Side-chain changes in a minibinder against a Chloroflexota virulence factor domain

An arginine on a β-strand is the most distinctive residue of this binding site, with a strand, a loop and a helix of the binder all meeting around it. The target is a virulence factor domain-containing protein from Chloroflexota, possibly a single domain of it, and the binder has 92 residues. All structures and binding effects here are model predictions, not experimental findings.

Target sequence: MTKVQIISWRDIPVQVRVKNGRFRQSQKLSSRFQQTVYRAAYRDKAIYGDAYREEWTLSKWQGREGEGGDVLTAVSAELEAAYNDERLDQLARNKGYEPHDN

Starting binder sequence: SKYIITILSAEELPNGNIAADFELDGRRGRLVWDPEKKRIVQAQMEALPFKLTPEKGRELAQAAADAFNDVLGFSITAEEAQMHFDVFSFED

The predicted pose of the binder on its target:
């Protein structure tokens, strides 16, 4: 069983980590995610400040069947698909937060 | 730094990224660097036999950045290295 953790800035994912037994692996999502973090932080004037450093979050480790490398690739691909360019633009314009339904 | 990172080999991948094999504390790892975007895209290694406190994580990350930058001409920052290397911490 591989354990998976996602590293985010506010609601924007940037990195996936896996552990399987003693093996550890991490992978950055495509650069459009980190660029979205920069745009959101710049818009909120949080870039390079205490708020920027304090808004990083680590998800709980969650189990997923499969080999570590295969799980890392699969989770990364799922995040790439779920966060299309329109969703990322909305996150950037909303200071890194998902918009409300109203 | 008390952490010694030895660069074992490096190869250019078809997409232009550089994959480098390294050794840390007797453990073999692999780091993939994007020279165009100047970022680490992937890192892997077996867990260390000790837990990384925030201070040890910063020290390890700096030692790693220095080693890859000195040997391979990468431009890794300690902050970026720490985002990847923290996963290598031992867990009870």

That arginine is R24, on a target strand rich in basic and polar residues. The binder's fourth strand and the following loop run alongside it, with the backbones of binder V41, A43, M45 and A47 hydrogen-bonded to those of target K28, S26, R24 and R22, respectively. The binder's second helix adds contacts through M83, H84, V87 and F88. Each round alters the best design so far and is compared with it.

Round 1. In silico, R39N+V41I+E91K should lower affinity for the target. On the fourth strand, binder R39 lies against target K28 and S31 and hydrogen-bonds to the L29 backbone, whereas the shorter asparagine only grazes K28. I41 keeps the backbone pairing with K28. In the terminal loop, E91K gives up a salt bridge to target K19, and binder M83 also loses its contacts with target Q15 and K28. These losses plausibly outweigh the reduced repulsion between R39 and K28, though the changes cannot be judged separately.

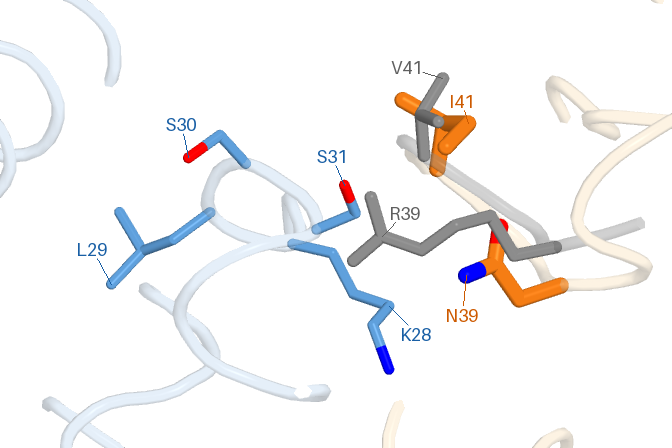
R39N and V41I near target K28, L29 and S31, with old side chains in gray, new ones in orange and target residues in blue. Only one of the repeated predictions is pictured each time, with dashes for its possible hydrogen bonds; the description keeps to bonds found in a majority of the models.

Round 2. Following M83R, the predicted complex is much less stable. In the binder's second helix, M83 rests against target K28 while its backbone hydrogen-bonds to target Q15 and R17. The arginine variant cannot be placed reliably on the target. A positive charge between K28 and R17 is probably a poor substitute for a neutral, flexible side chain.

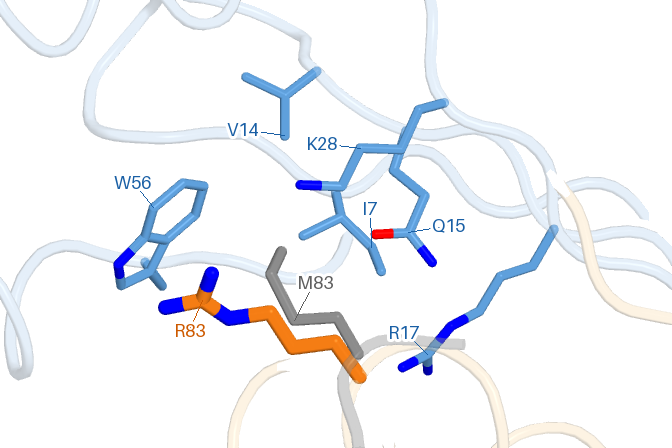
M83R among target Q15, R17, K28 and W56.

Round 3. Once A47P is introduced, the modelled interaction weakens sharply. Proline in this binder loop touches target R22 and R24 but loses alanine's backbone hydrogen bond to R22. Because proline has no amide hydrogen and restricts the backbone, it likely breaks the end of the strand pairing. The hydrogen bond from binder H84 to target Q15 also disappears.

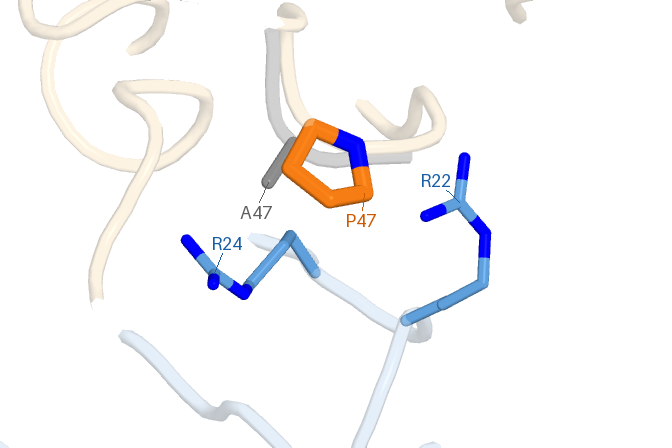
A47P beside target R22 and R24.

Round 4. With I40Y+M83E+H84T installed, the design is predicted to be a far inferior binder. No dependable binding arrangement emerges. Binder I40, on the fourth strand, has little contact with target K28, but the helix changes replace both M83 and the histidine that hydrogen-bonds to target Q15 and S26. An acidic residue near R17 and K28 is evidently not enough in this combination, and the responsible change is unknown.

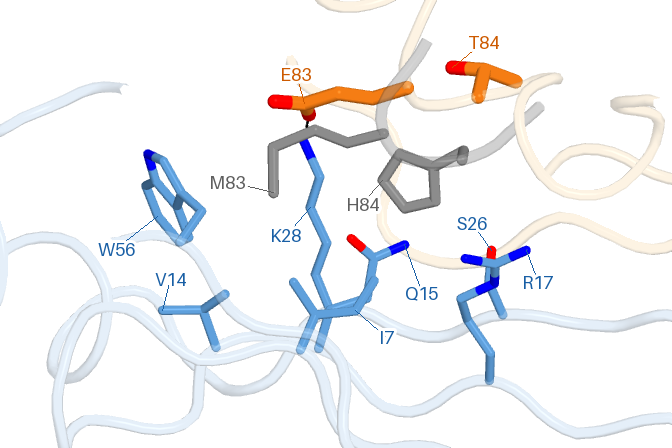
M83E and H84T near target Q15, R17, S26 and K28.

Round 5. Swapping in D86S is expected to leave a much weaker binder. D86, in the second helix, only brushes target R17, yet the serine variant has no credible modelled position on the target. So small a contact does not explain the result. The aspartate may provide longer-range attraction to this basic surface.

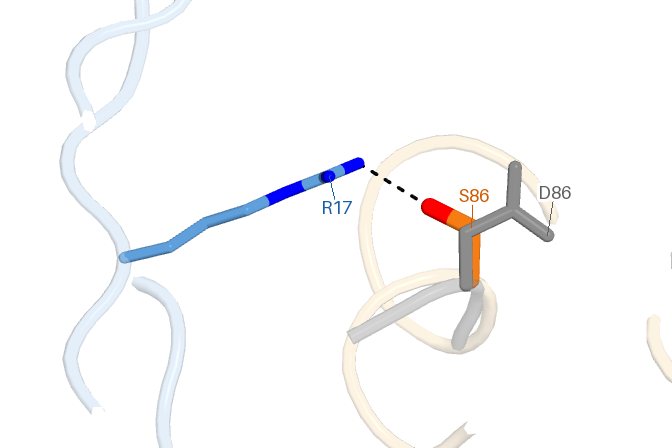
D86S next to target R17.

Round 6. In silico, R27K+K37E+Q42R should raise affinity for the target. K27, on the binder's third strand, remains a positive charge near target R22. In a binder loop, E37 hydrogen-bonds to target S31, which lysine simply leans on. On the fourth strand, R42 lies against target Q27, replacing glutamine's hydrogen bond to Q27 and its contact with Q25. Hydrogen bonds from binder Q44 to target Q25 and from binder H84 to target Q15 are lost. The new bond to S31 may help, but no change is isolated. All three are carried forward in the new best design so far.

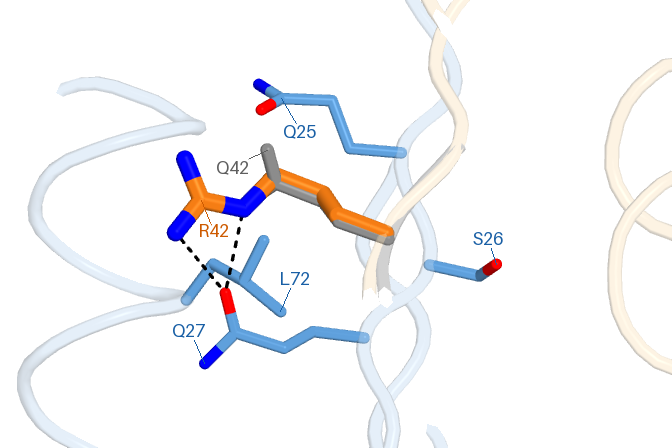
Q42R beside target Q25, S26, Q27 and L72.

Round 7. Following E37I+A47S+S89A, the computed complex is far less stable. The variant cannot be docked with confidence. Of these binder loop changes, E37I removes the group that hydrogen-bonds to target S31, A47S adds a hydroxyl near target R22 and R24, and S89A alters a residue only marginally in contact with R24. The missing bond to S31 is one possible cause among several.

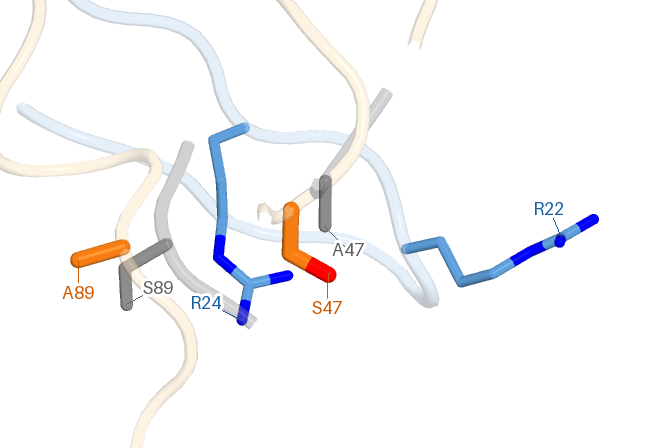
A47S and S89A near target R22 and R24.

Round 8. Once E46Q+Q82Y+F88L is introduced, the predicted interaction weakens greatly. On the fourth strand, binder E46 forms a salt bridge with target R22 and rests on F23, while glutamine scarcely reaches either. In the helix, L88 loses phenylalanine's contact with target R24, and Y82 makes no lasting contact where glutamine skims target R17. A new salt bridge from binder D86 to R17 does not compensate. Loosening the hold on both R22 and R24 is a likely explanation.

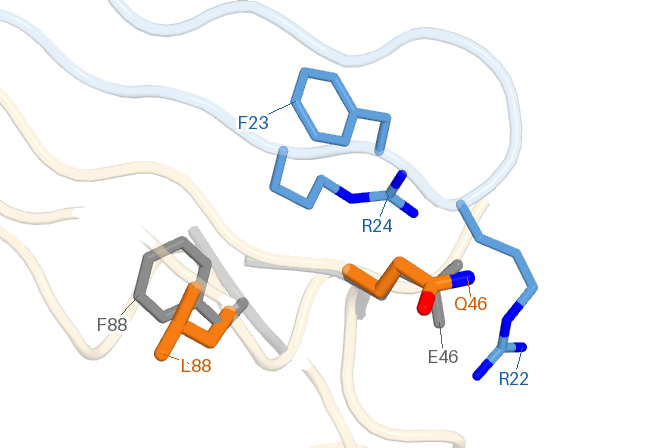
E46Q and F88L near target R22, F23 and R24.

Round 9. With H84W installed, the design is expected to be a much poorer binder. H84 hydrogen-bonds from the binder's helix to target S26, and with tryptophan the position of the binder becomes uncertain. The larger ring system probably cannot fit against the target strand while preserving that bond.

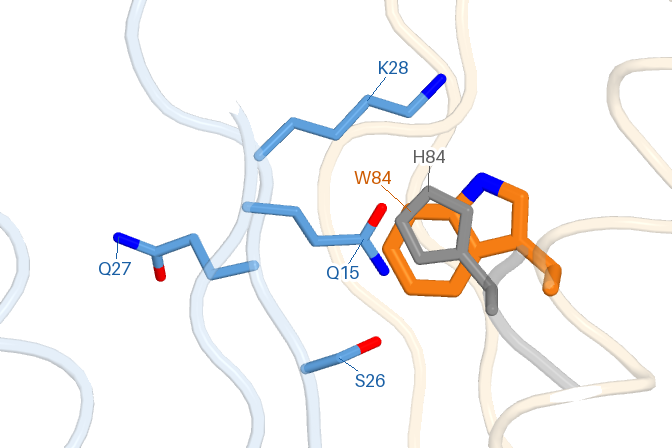
H84W among target Q15, S26, Q27 and K28.

Round 10. Swapping in F88Y leaves a far weaker binder in the prediction. Binder F88 lies against target R24, the sort of contact in which an aromatic ring can favorably cover an arginine side chain. Tyrosine adds only a hydroxyl, yet no well-defined complex is obtained. The site may lack the room or a hydrogen-bond partner for that group.

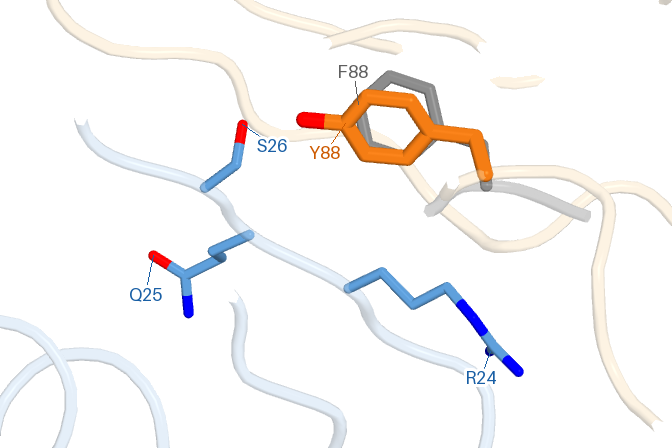
F88Y beside target R24, Q25 and S26.

Round 11. In silico, F88W should greatly lower affinity for the target. Tryptophan usually pairs well with arginine, but replacing the ring against target R24 again leaves the binder without a reliable placement. Together with the tyrosine and leucine variants, this suggests that the position depends on the particular size and shape of phenylalanine.

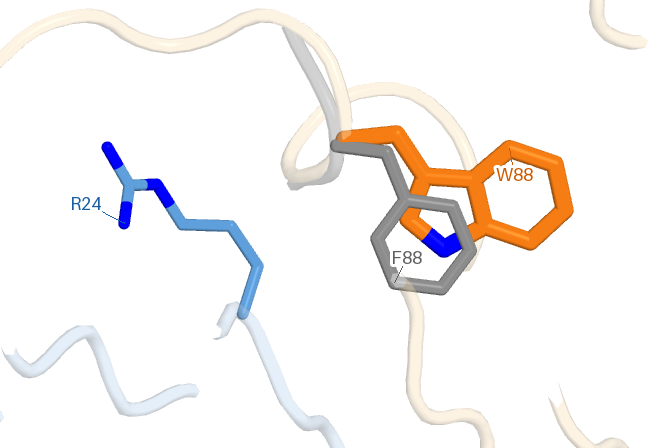
F88W next to target R24.

Round 12. Following A47E, the modelled complex is about equally stable. Glutamate keeps the backbone bond to target R22 and the contact with target R24, and adds side-chain contact with R22 and a salt bridge to R24. Binder E46 also settles against R22. The cost of desolvating and ordering the glutamate may cancel these gains. Alanine is retained.

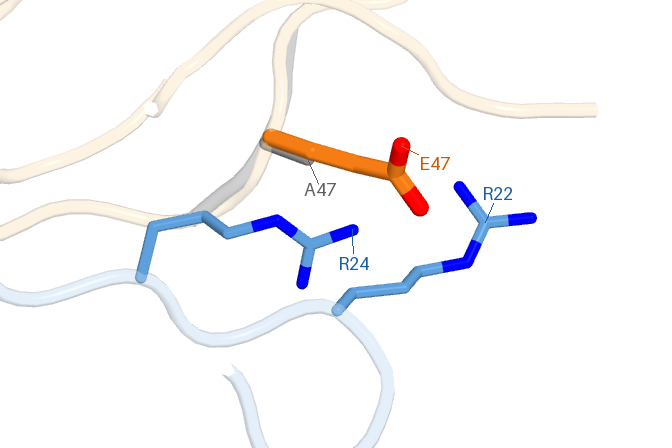
A47E with target R22 and R24.

Round 13. Once A43F is introduced, the computed interaction weakens severely. Binder A43 sits in the middle of the paired strand, its backbone hydrogen-bonded to that of target S26. The phenylalanine variant yields no trustworthy complex, perhaps because the space available to a methyl group cannot hold a ring.

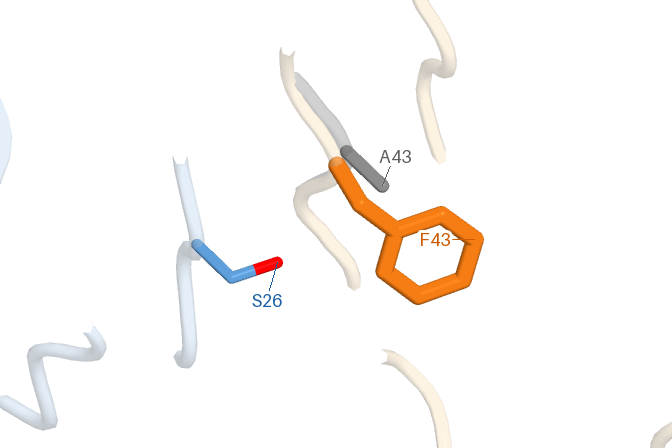
A43F opposite target S26.

Round 14. With A43I installed, the design is predicted to be a far inferior binder. Isoleucine generally suits β-strands, and it keeps alanine's backbone pairing with target S26, so the contacts do not account for the loss. Taken with A43F, the result suggests that extra bulk is poorly tolerated here.

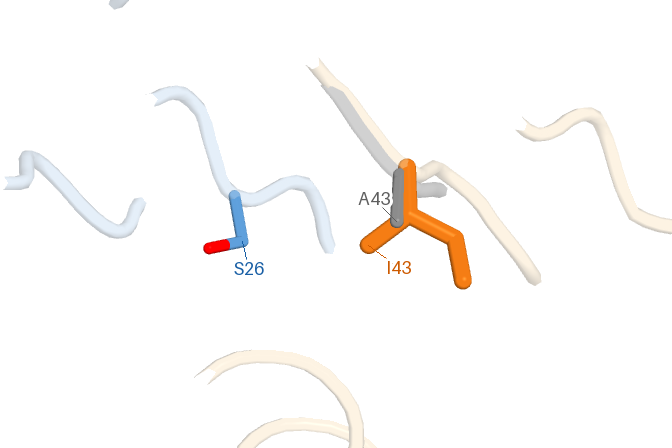
A43I opposite target S26.

Round 15. Swapping in V41N is expected to leave a stronger binder. Asparagine retains valine's backbone pairing with target K28, while binder M83 no longer rests on that lysine. No new contact explains the gain, although a polar amide may suit the surroundings of K28 better than a branched hydrocarbon. V41N is carried forward into the best design so far.

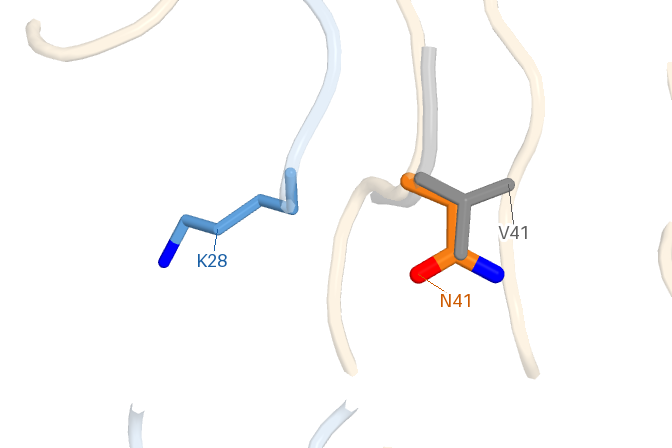
V41N beside target K28.

Round 16. In silico, K27D+R39Y+A47W should sharply lower affinity for the target. K27D puts a negative charge near target R22, which is favorable in principle. However, R39Y removes the arginine that hydrogen-bonds to the target L29 backbone and lies against S31, and A47W puts a large ring at the end of the strand pairing. The variant finds no convincing binding position, and the effects cannot be separated.

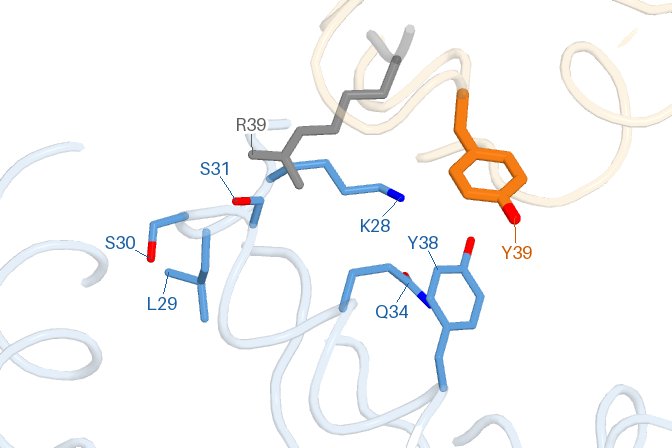
R39Y near target K28, L29, S30 and S31, with the variant laid onto the earlier design's pose.

Round 17. Following R42A, the predicted complex is much less stable. In the best design so far, binder R42 makes only glancing contact with target Q25, S26, Q27 and L72. Alanine sits against Q27, and further contacts appear from binder E37, R39 and A47 to target S31, K28 and R22, respectively. These contacts do not explain the decline. The long arginine may contribute through its charge or by loosely covering a wider surface.

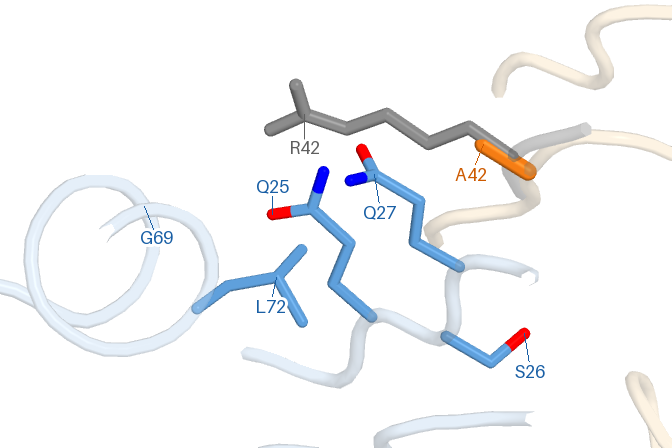
R42A near target Q25, Q27 and L72.

Round 18. Once R42S+A47W+D92R is introduced, the modelled interaction weakens greatly. Binder S42 touches target Q27, and W47 keeps the backbone bond to target R22 while lying against R22 and R24. At the binder's C-terminus, D92R exchanges a faint contact with target K19 for one with L58 and reverses a charge near a basic surface. Shortening residue 42 is a plausible cause, given R42A, but the other changes may contribute.

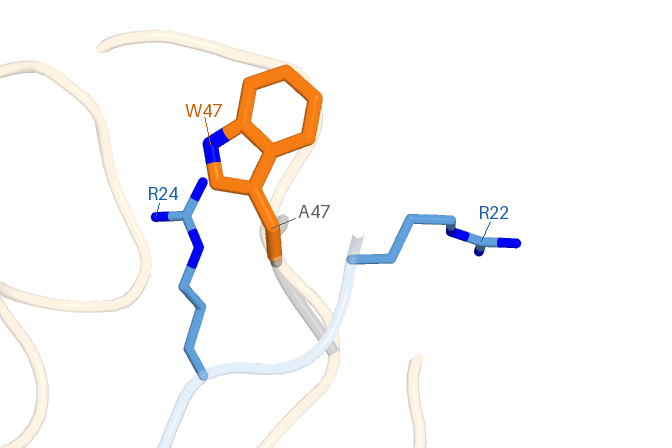
A47W beside target R22 and R24.

The best design overall comes from round 15 and carries R27K+K37E+V41N+Q42R. It is predicted to bind far better than the starting design, with a confidently modelled interface. The strand pairing is intact, binder E79 forms a salt bridge with target R53, and binder M83 and V87 reach target W56 and W61, respectively.

Final binder sequence: SKYIITILSAEELPNGNIAADFELDGKRGRLVWDPEEKRINRAQMEALPFKLTPEKGRELAQAAADAFNDVLGFSITAEEAQMHFDVFSFED

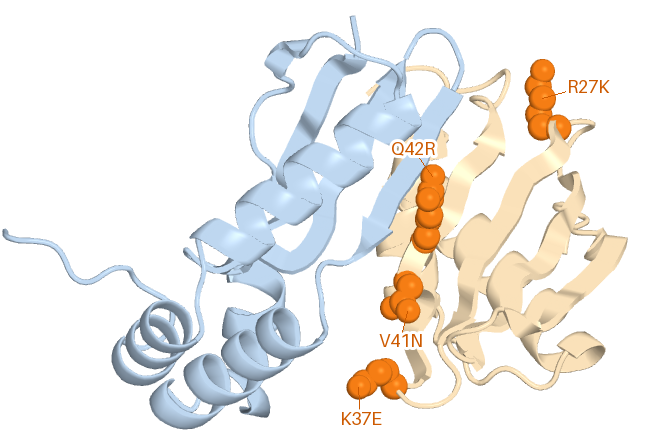
The whole final complex, with the target in pale blue, the binder in pale orange and side chains that differ from the start as orange spheres.

For this target, the predictions favor a binder that pairs its backbone with the R22–K28 stretch through positions 41, 43, 45 and 47. They prefer a polar asparagine at 41, a long arginine at 42 and a small alanine at 43, while position 47 accepts alanine or glutamate. In the helix, they favor neutral methionine at 83, histidine at 84 to bond with target S26, aspartate at 86 near target R17, and phenylalanine at 88 against target R24, alongside V87. E37, R39 and E46 also appear worth keeping, although they are changed only in combination.

The predictions argue against proline at 47, added bulk at 43, 84 or 88, a short side chain at 42, a positive charge at 83 and loss of the acid at 86. An extra salt bridge does not by itself improve predicted binding, and side chains that scarcely touch the target can still matter a great deal.